# A minibinder against bacterial dTTP/UTP pyrophosphatase

The target, a bacterial dTTP/UTP pyrophosphatase: MAQRIILASSSPRRRELLEQLGLQFEIYSPDIDESILPDEPVEQYVERLACAKADAVLARFPDAIVIAADTSLGVDGQILGKPESKAHAFAMWQQISGRKHDVFSGVCVRTKAEKYSIVVRTQVEFQALSLSDMECYWASGEPLGKAGAYAIQGIAARYIPRIEGSYSNVVGLPLHETVQLLQTVKALN

The starting minibinder, 64 residues long: MSPEIRRRIDELIDDALSRAMSEAWALRIVDLVLASEGATAEEFAYARERFEIRLREYQRRAAQ

Folding the sequences together gives this model.
């Protein structure tokens, strides 16, 4: 008997990633306080939010298996959010240009009886970005709505020579680890 | 130079100052965005002058 599975996210990228597994699931995006705590390390932040999202959805649908995630990019001790302007995107790109940065996702799988979470780290390397690169990329519109103002699954792939870790983690949901958690709660074989 | 362009440059300066890790970074971001938009020499000169003014005001408020 298939149990009800809910993805606690409205992210199209997480939906598409989870669909690749052949799972049937519903989407319900919880409304939680996503404010970072004082001096909170990125790893703790993404795990806490993933758990908070999962808990909020389980409270509404207590018989479901809930999958929740949160993803943040880190460089120089700072979190790179979504661009709020062209200047903001350029500022973030100047921090990662010609360097490596980290992508962290927290994943939580929650049932009535069980709660498991994990933090996944992947390192992403960018080539040096010229003014022409940044101008072209901003003009494409892809940076809008994307943490760090880029999407590895899109145009930005041309600027990324390598990663060390999980590609799906960089997109927004580490599928390998998500499957392991789902197997632990017997939602997947 | 139109009042609209001046306002956009002032807004760019304030945006960069609020986000940059340092004064040098903020100026670099202003220059990069203006260059990407094909700014004229007059517009760059205006931005440089306004940057100094708004930076001092930003530093004054941060000291309070």
């Amino acid at each position: 008997m298939a149990q009800r599975i809910i993805l606690a996210s409205s992210s199209p990228r997480r939906r598409e990633l989870l669909e690749q597994l052949g799972l049937q699931f519903e989407i319900y995006s919880p409304d939680i306080d996503e404010s970072i705590l004082p001096d909170e390390p990125v790893e703790q932040y993404v795990e806490r939010l993933a758990c908070a999202k999962a808990d909020a959805v389980l409270a509404r649908f207590p018989d479901a298996i809930v999958i929740a995630a949160d993803t943040s990019l880190g460089v120089d001790g700072q979190i790179l959010g979504k661009p709020e302007s062209k200047a903001h995107a350029f500022a973030m790109w100047q921090q990662i240009s010609g360097r490596k940065h980290d992508v962290f996702s927290g994943v939580c799988v929650r049932t009535k009886a069980e709660k498991y979470s994990i933090v996944v780290r992947t390192q992403v390397e960018f080539q040096a970005l010229s003014l022409s690169d940044m101008e072209c990329y901003w003009a494409s519109g892809e940076p809008l709505g994307k943490a760090g103002a880029y999407a590895i699954q899109g145009i930005a792939a041309r600027y990324i020579p390598r990663i060390e870790g999980s590609y799906s983690n960089v997109v927004g949901l580490p599928l390998h680890e998500t499957v392991q958690l789902l197997q632990t709660v017997k939602a997947l074989n | 130079m139109s009042p609209e362009i001046r306002r956009r440059i002032d807004e760019l300066i304030d945006d960069a100052l609020s986000r940059a890790m340092s004064e040098a970074w903020a100026l670099r971001i202003v220059d990069l965005v203006l260059a990407s938009e094909g700014a004229t020499a007059e517009e760059f000169a205006y931005a440089r002058e306004r940057f100094e003014i708004r930076l001092r005001e930003y530093q004054r408020r941060a000291a309070q």

The site centres on a target helix running through Lys86, Ala87, His88, Phe90, Ala91, Gln94 and Gln95. The target also offers Glu84 and Ser85 in a loop, Gln78 in a strand, and the helical residues Leu131, Met134 and Glu135. The binder meets this surface mainly with helix 2, helped by helix 1 and the loop between them.

Every structure and outcome here is computed rather than measured. Each trial makes one or more swaps in the parent sequence, meaning the best binder so far.

## Helix 2 and the loop before it

Trial 1. Binder Val33 rests against target Ala87 and Phe90. True or false: compared with the parent sequence, Val33Ser changes binding very little.

Prediction: False; modelled binding deteriorates sharply, and no reliable pose emerges. A small polar serine probably covers this nonpolar patch poorly.

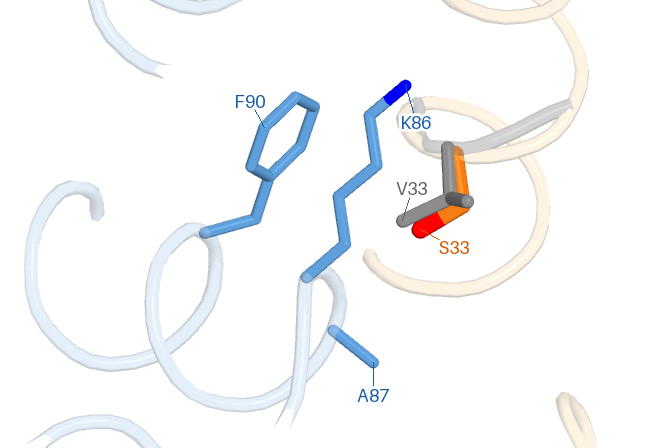
Val33Ser is laid onto the parent's pose near target Lys86, Ala87 and Phe90, with the old side chain gray, the new one orange and target residues blue. The close-ups each come from a single predicted structure, whose polar contacts are dashed; the discussion ignores those that don't recur across predictions.

Trial 2. Binder Glu37 forms a salt bridge with target Lys86. Does Glu37Arg leave binding intact?

Prediction: No, it severely impairs predicted binding, leaving the binder's placement uncertain. Reversing the charge likely turns attraction to the lysine into repulsion.

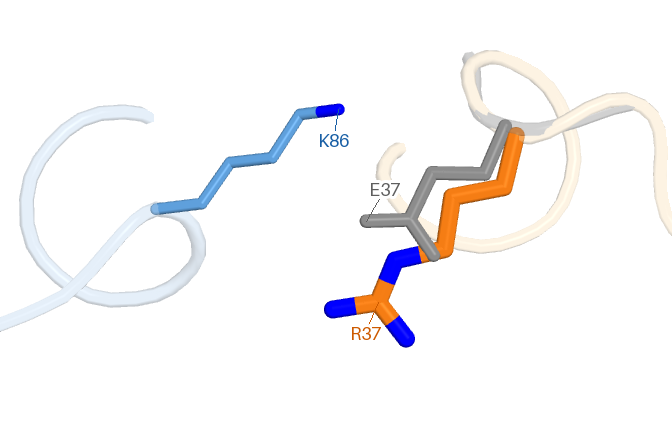
Glu37Arg is laid onto the parent's pose beside target Lys86.

Trial 3. Binder Met21, in the loop, touches target Gln78, while Trp25 in helix 2 lies against target Gln94 and Gln95. Is Met21Pro/Trp25Leu tolerated without loss of affinity?

Prediction: Yes, and computed affinity even improves, so this becomes the parent sequence. Pro21 meets target Gln95, and Leu25 meets Gln94. Elsewhere, binder Arg28 gains a hydrogen bond to target Gln94, and binder Ile29 reaches target Phe90. A stiffer loop and a smaller side chain may let helix 2 settle closer, but neither swap can be credited alone.

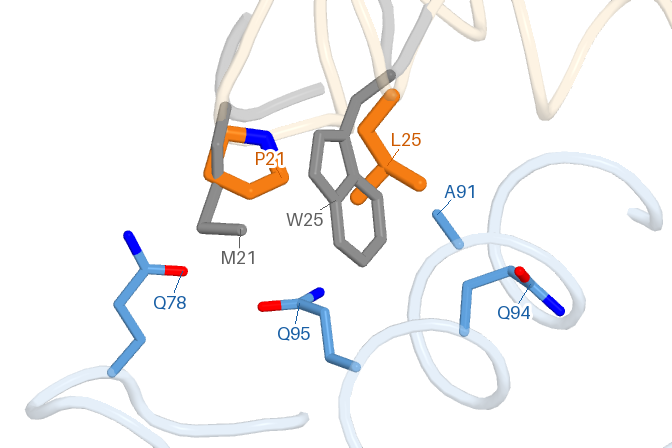
Met21Pro/Trp25Leu is shown with target Gln78, Ala91, Gln94 and Gln95.

## Around target Phe90

Trial 4. Binder Ile29 contacts target Ala87, Phe90, Ala91 and Gln94. Binder Ser36 hydrogen-bonds to target Lys86 and sits against Phe90 and Glu135. Would replacing the parent sequence with the Ile29Val/Ser36Lys variant improve the binder?

Prediction: No, a large setback is expected, with no dependable bound arrangement. Lysine may crowd the serine's space and repel target Lys86, although this trial cannot separate the two swaps.

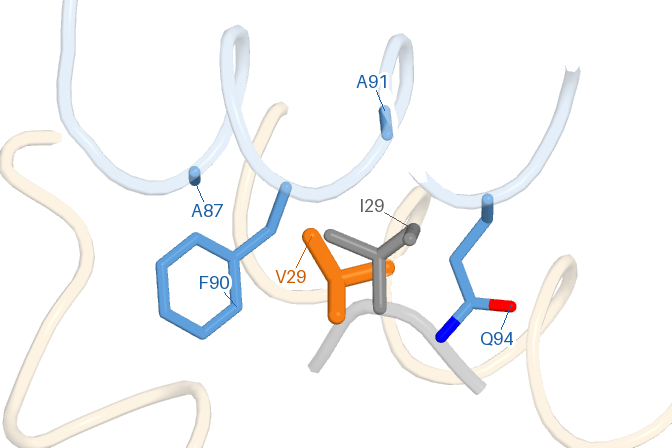
Ile29Val is shown with target Ala87, Phe90, Ala91 and Gln94.

Trial 5. Binder Leu32 nestles among target Phe90, Gln94, Leu131 and Met134. Classify the effect of Leu32Ile on binding: increased, decreased or unchanged?

Prediction: Greatly decreased in the model, which cannot place the binder reliably. Isoleucine is similarly hydrophobic but branches nearer the backbone, suggesting that shape matters in this largely nonpolar patch.

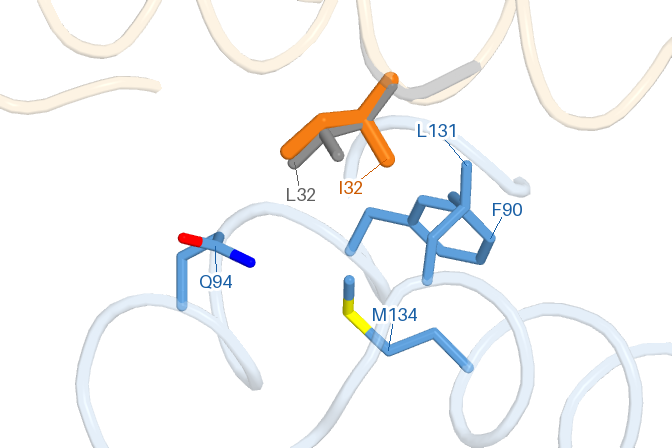
Leu32Ile appears among target Phe90, Gln94, Leu131 and Met134.

Trial 6. Binder Ser36 lies against target Phe90 and Glu135 while hydrogen-bonding to Lys86. True or false: Ser36Asn changes binding very little.

Prediction: False; computed binding deteriorates badly, and the pose is unresolved. Asparagine can also form hydrogen bonds, so its extra bulk or different geometry is the likelier problem.

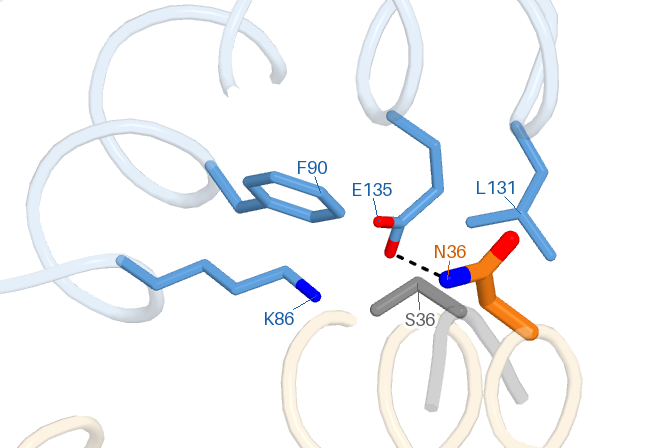
Ser36Asn appears with target Lys86, Phe90, Leu131 and Glu135.

## The flanks at target Ser85 and Gln94

Trial 7. Binder Asp15, in helix 1, hydrogen-bonds to target Ser85 and touches Ala87. Does Asp15Ser leave binding intact?

Prediction: No, it strongly impairs modelled binding, and no trustworthy complex results. Serine may be too short to reach Ser85, and it lacks the negative charge that often suits the beginning of a helix such as the target's.

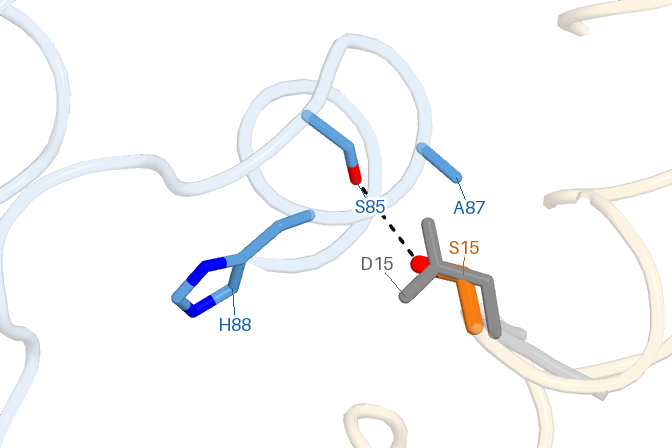
Asp15Ser is shown near target Ser85, Ala87 and His88.

Trial 8. Binder Leu25 leans on target Gln94. Is Leu25Arg tolerated without loss of affinity?

Prediction: No, much of the predicted affinity is lost, and the binder has no clear placement. Both tryptophan and leucine make contact here, so the position probably prefers a nonpolar surface to a flexible, charged one.

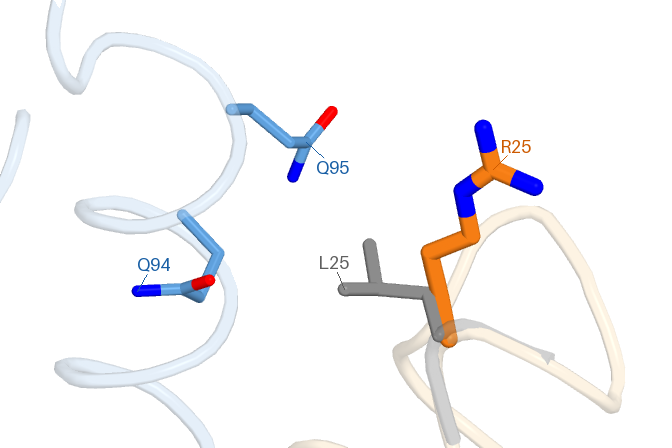
Leu25Arg is laid onto the parent's pose near target Gln94 and Gln95.

Trial 9. Binder Arg28, in helix 2, hydrogen-bonds to target Gln94. Would exchanging the parent sequence for the Arg28Ala variant improve the binder?

Prediction: No, it is a major computed setback, without a convincing pose. Alanine cannot make that hydrogen bond, and the long arginine side chain may also support the binder's own fold.

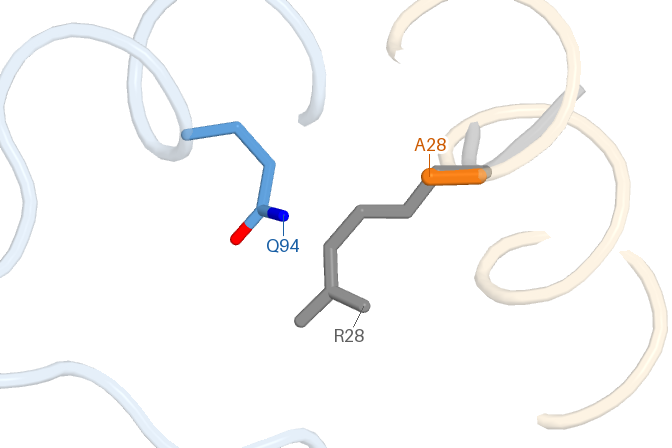
Arg28Ala is shown beside target Gln94.

Trial 10. Binder Leu12, in helix 1, only grazes target Ala87, while binder Arg28 hydrogen-bonds to target Gln94. With Leu12Met/Arg28Leu, is binding increased, decreased or unchanged?

Prediction: Expected binding is heavily decreased, and the arrangement is uncertain. Given trial 9, losing arginine could be enough, though a contribution from Met12 cannot be excluded.

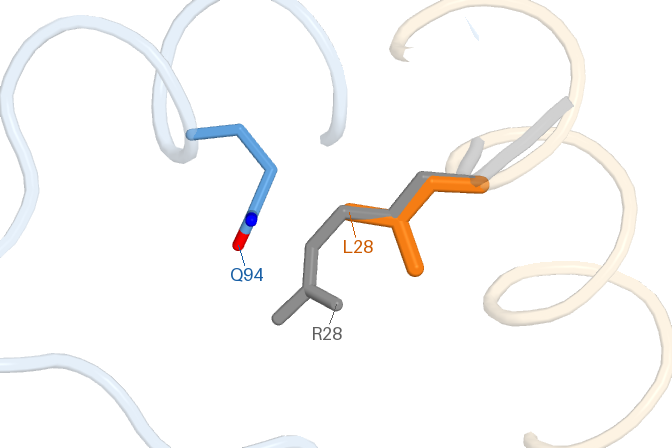
Arg28Leu is shown beside target Gln94.

## The central contacts and their surroundings

Trial 11. Binder Leu32 contacts target Phe90, Gln94, Leu131 and Met134. True or false: Leu32Gln changes binding very little.

Prediction: False; predicted binding deteriorates steeply, with no reliable pose to inspect. Burying a polar amide among mostly hydrophobic neighbours is probably costly.

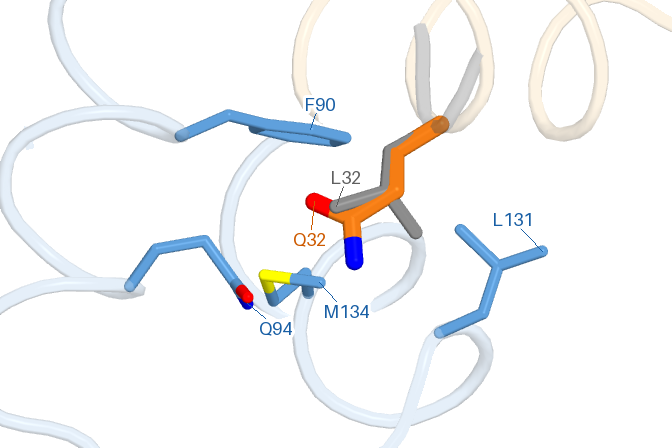
Leu32Gln is laid onto the parent's pose among target Phe90, Gln94, Leu131 and Met134.

Trial 12. Binder Arg19, in helix 1, lies against target Glu84 and His88 and forms a salt bridge with Glu84. Does Arg19Leu leave binding intact?

Prediction: No, it greatly impairs computed binding. Leu19 touches target Ala87 and His88, and the salt bridge is gone. Binder Asp15 also loses its hydrogen bond to target Ser85, and binder Ile29 its contact with target Phe90. Leucine may suit this polar edge poorly and shift the binder away from those contacts.

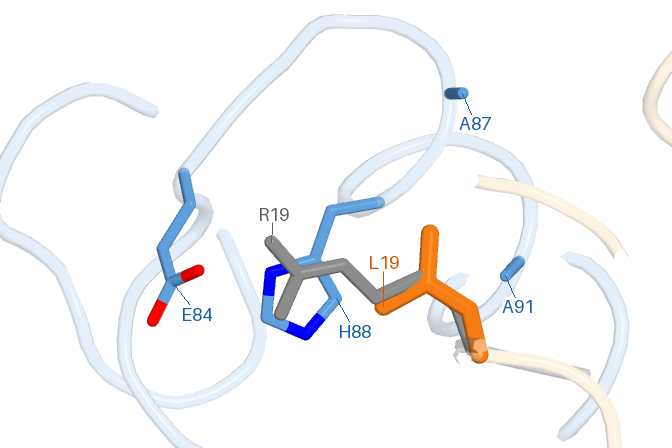
Arg19Leu appears with target Glu84, Ala87, His88 and Ala91.

Trial 13. Binder Ile29 sits against target Ala87, Phe90, Ala91 and Gln94. Is Ile29Val alone tolerated without loss of affinity?

Prediction: Yes, and modelled affinity improves greatly, making this the parent sequence. Val29 keeps target Ala87, Phe90 and Ala91 but leaves Gln94, while binder Leu25 gains contact with target Gln95. The smaller side chain may fit more closely over the two alanines. This also points to Ser36Lys as the likely cause of the setback in trial 4.

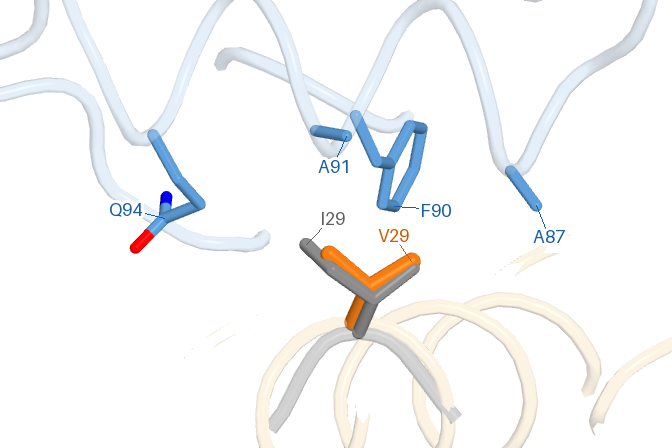
Ile29Val appears with target Ala87, Phe90, Ala91 and Gln94.

Trial 14. Binder Leu27, in helix 2, and Glu52, in helix 3, make no consistent contact with the target. Would replacing the parent sequence with the Leu27Phe/Glu52Pro variant improve the binder?

Prediction: No, a setback is expected. Neither new residue reliably reaches the target, so contacts do not explain the result. Proline may disrupt helix 3, but its effect is not isolated.

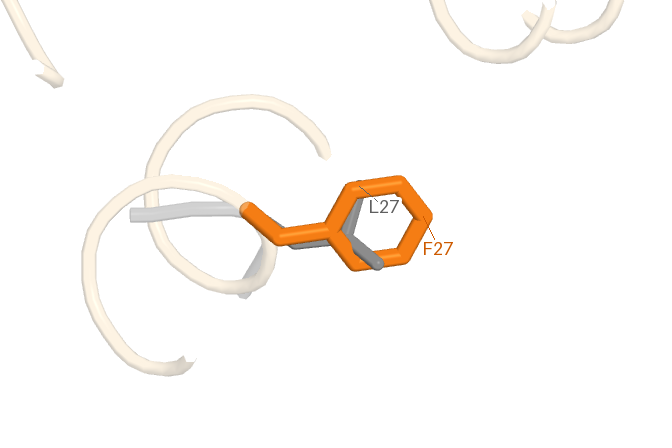
Leu27Phe is shown with no target residue close enough to draw.

Trial 15. Binder Arg19 touches target His88 and pairs with the charge of target Glu84. Classify the effect of Arg19His on binding: increased, decreased or unchanged?

Prediction: Increased in the model, and His19 joins the parent sequence. It rests against target His88 alone, so the salt bridge appears dispensable, and its loss is unlikely to explain trial 12 by itself. A compact polar ring may suit this edge better than leucine does, though the contacts do not show why it surpasses arginine.

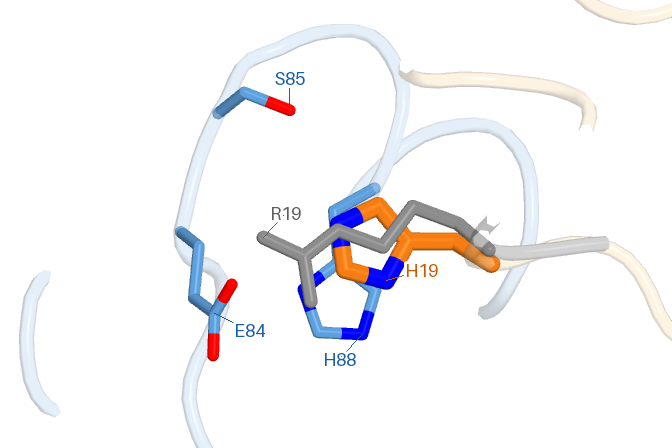
Arg19His appears with target Glu84, Ser85 and His88.

Trial 16. Binder Leu32 is surrounded by target Phe90, Gln94, Leu131 and Met134. True or false: Leu32Trp changes binding very little.

Prediction: False; computed binding deteriorates sharply. Trp32 keeps those neighbours and adds target Ser130, so broader contact need not mean a better fit. The large ring may hold the helix at a less favorable angle.

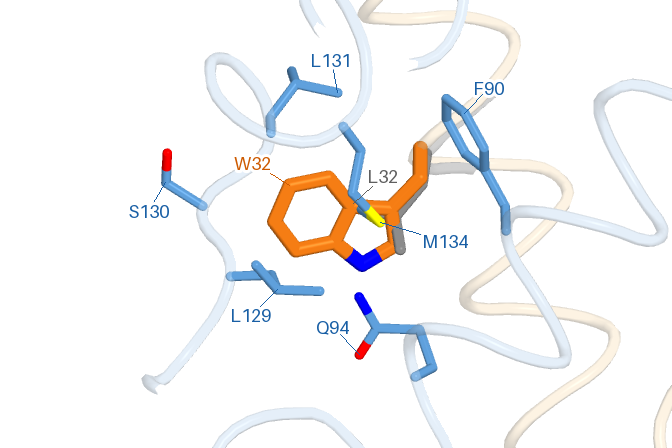
Leu32Trp appears among target Phe90, Gln94, Leu129, Ser130, Leu131 and Met134.

## The interface as a whole

The best design carries Arg19His/Met21Pro/Trp25Leu/Ile29Val. It is predicted to bind far better than the start, with a confidently modelled interface.

Its sequence: MSPEIRRRIDELIDDALSHAPSEALALRVVDLVLASEGATAEEFAYARERFEIRLREYQRRAAQ

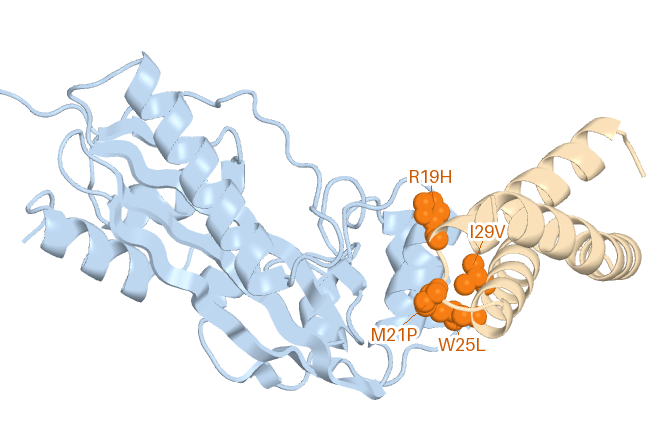
The whole final complex shows the target in pale blue and the binder in pale orange, with side chains that differ from the start as orange spheres.

The predictions favor a closely fitted nonpolar face on binder helix 2. Valines at 29 and 33 cover target Ala87 and Phe90, while leucine at 32 meets target Phe90, Gln94, Leu131 and Met134. Beside this core, they favor a small serine at 36 and a negative charge at 37, both engaging target Lys86.

On one flank, binder Asp15 hydrogen-bonds to target Ser85, and binder His19 meets target His88. On the other, binder Pro21 and Leu25, favored as a pair, cover target Gln94 and Gln95. Binder Arg28 appears worth keeping, although its hydrogen bond is not among the final design's contacts.

The predictions argue against polar residues at binder positions 32 and 33, and against changing the branching or adding bulk at 32. They also disfavor larger side chains at 36, arginine at 25 or 37, serine at 15, leucine at 19 and, more tentatively, proline within helix 3.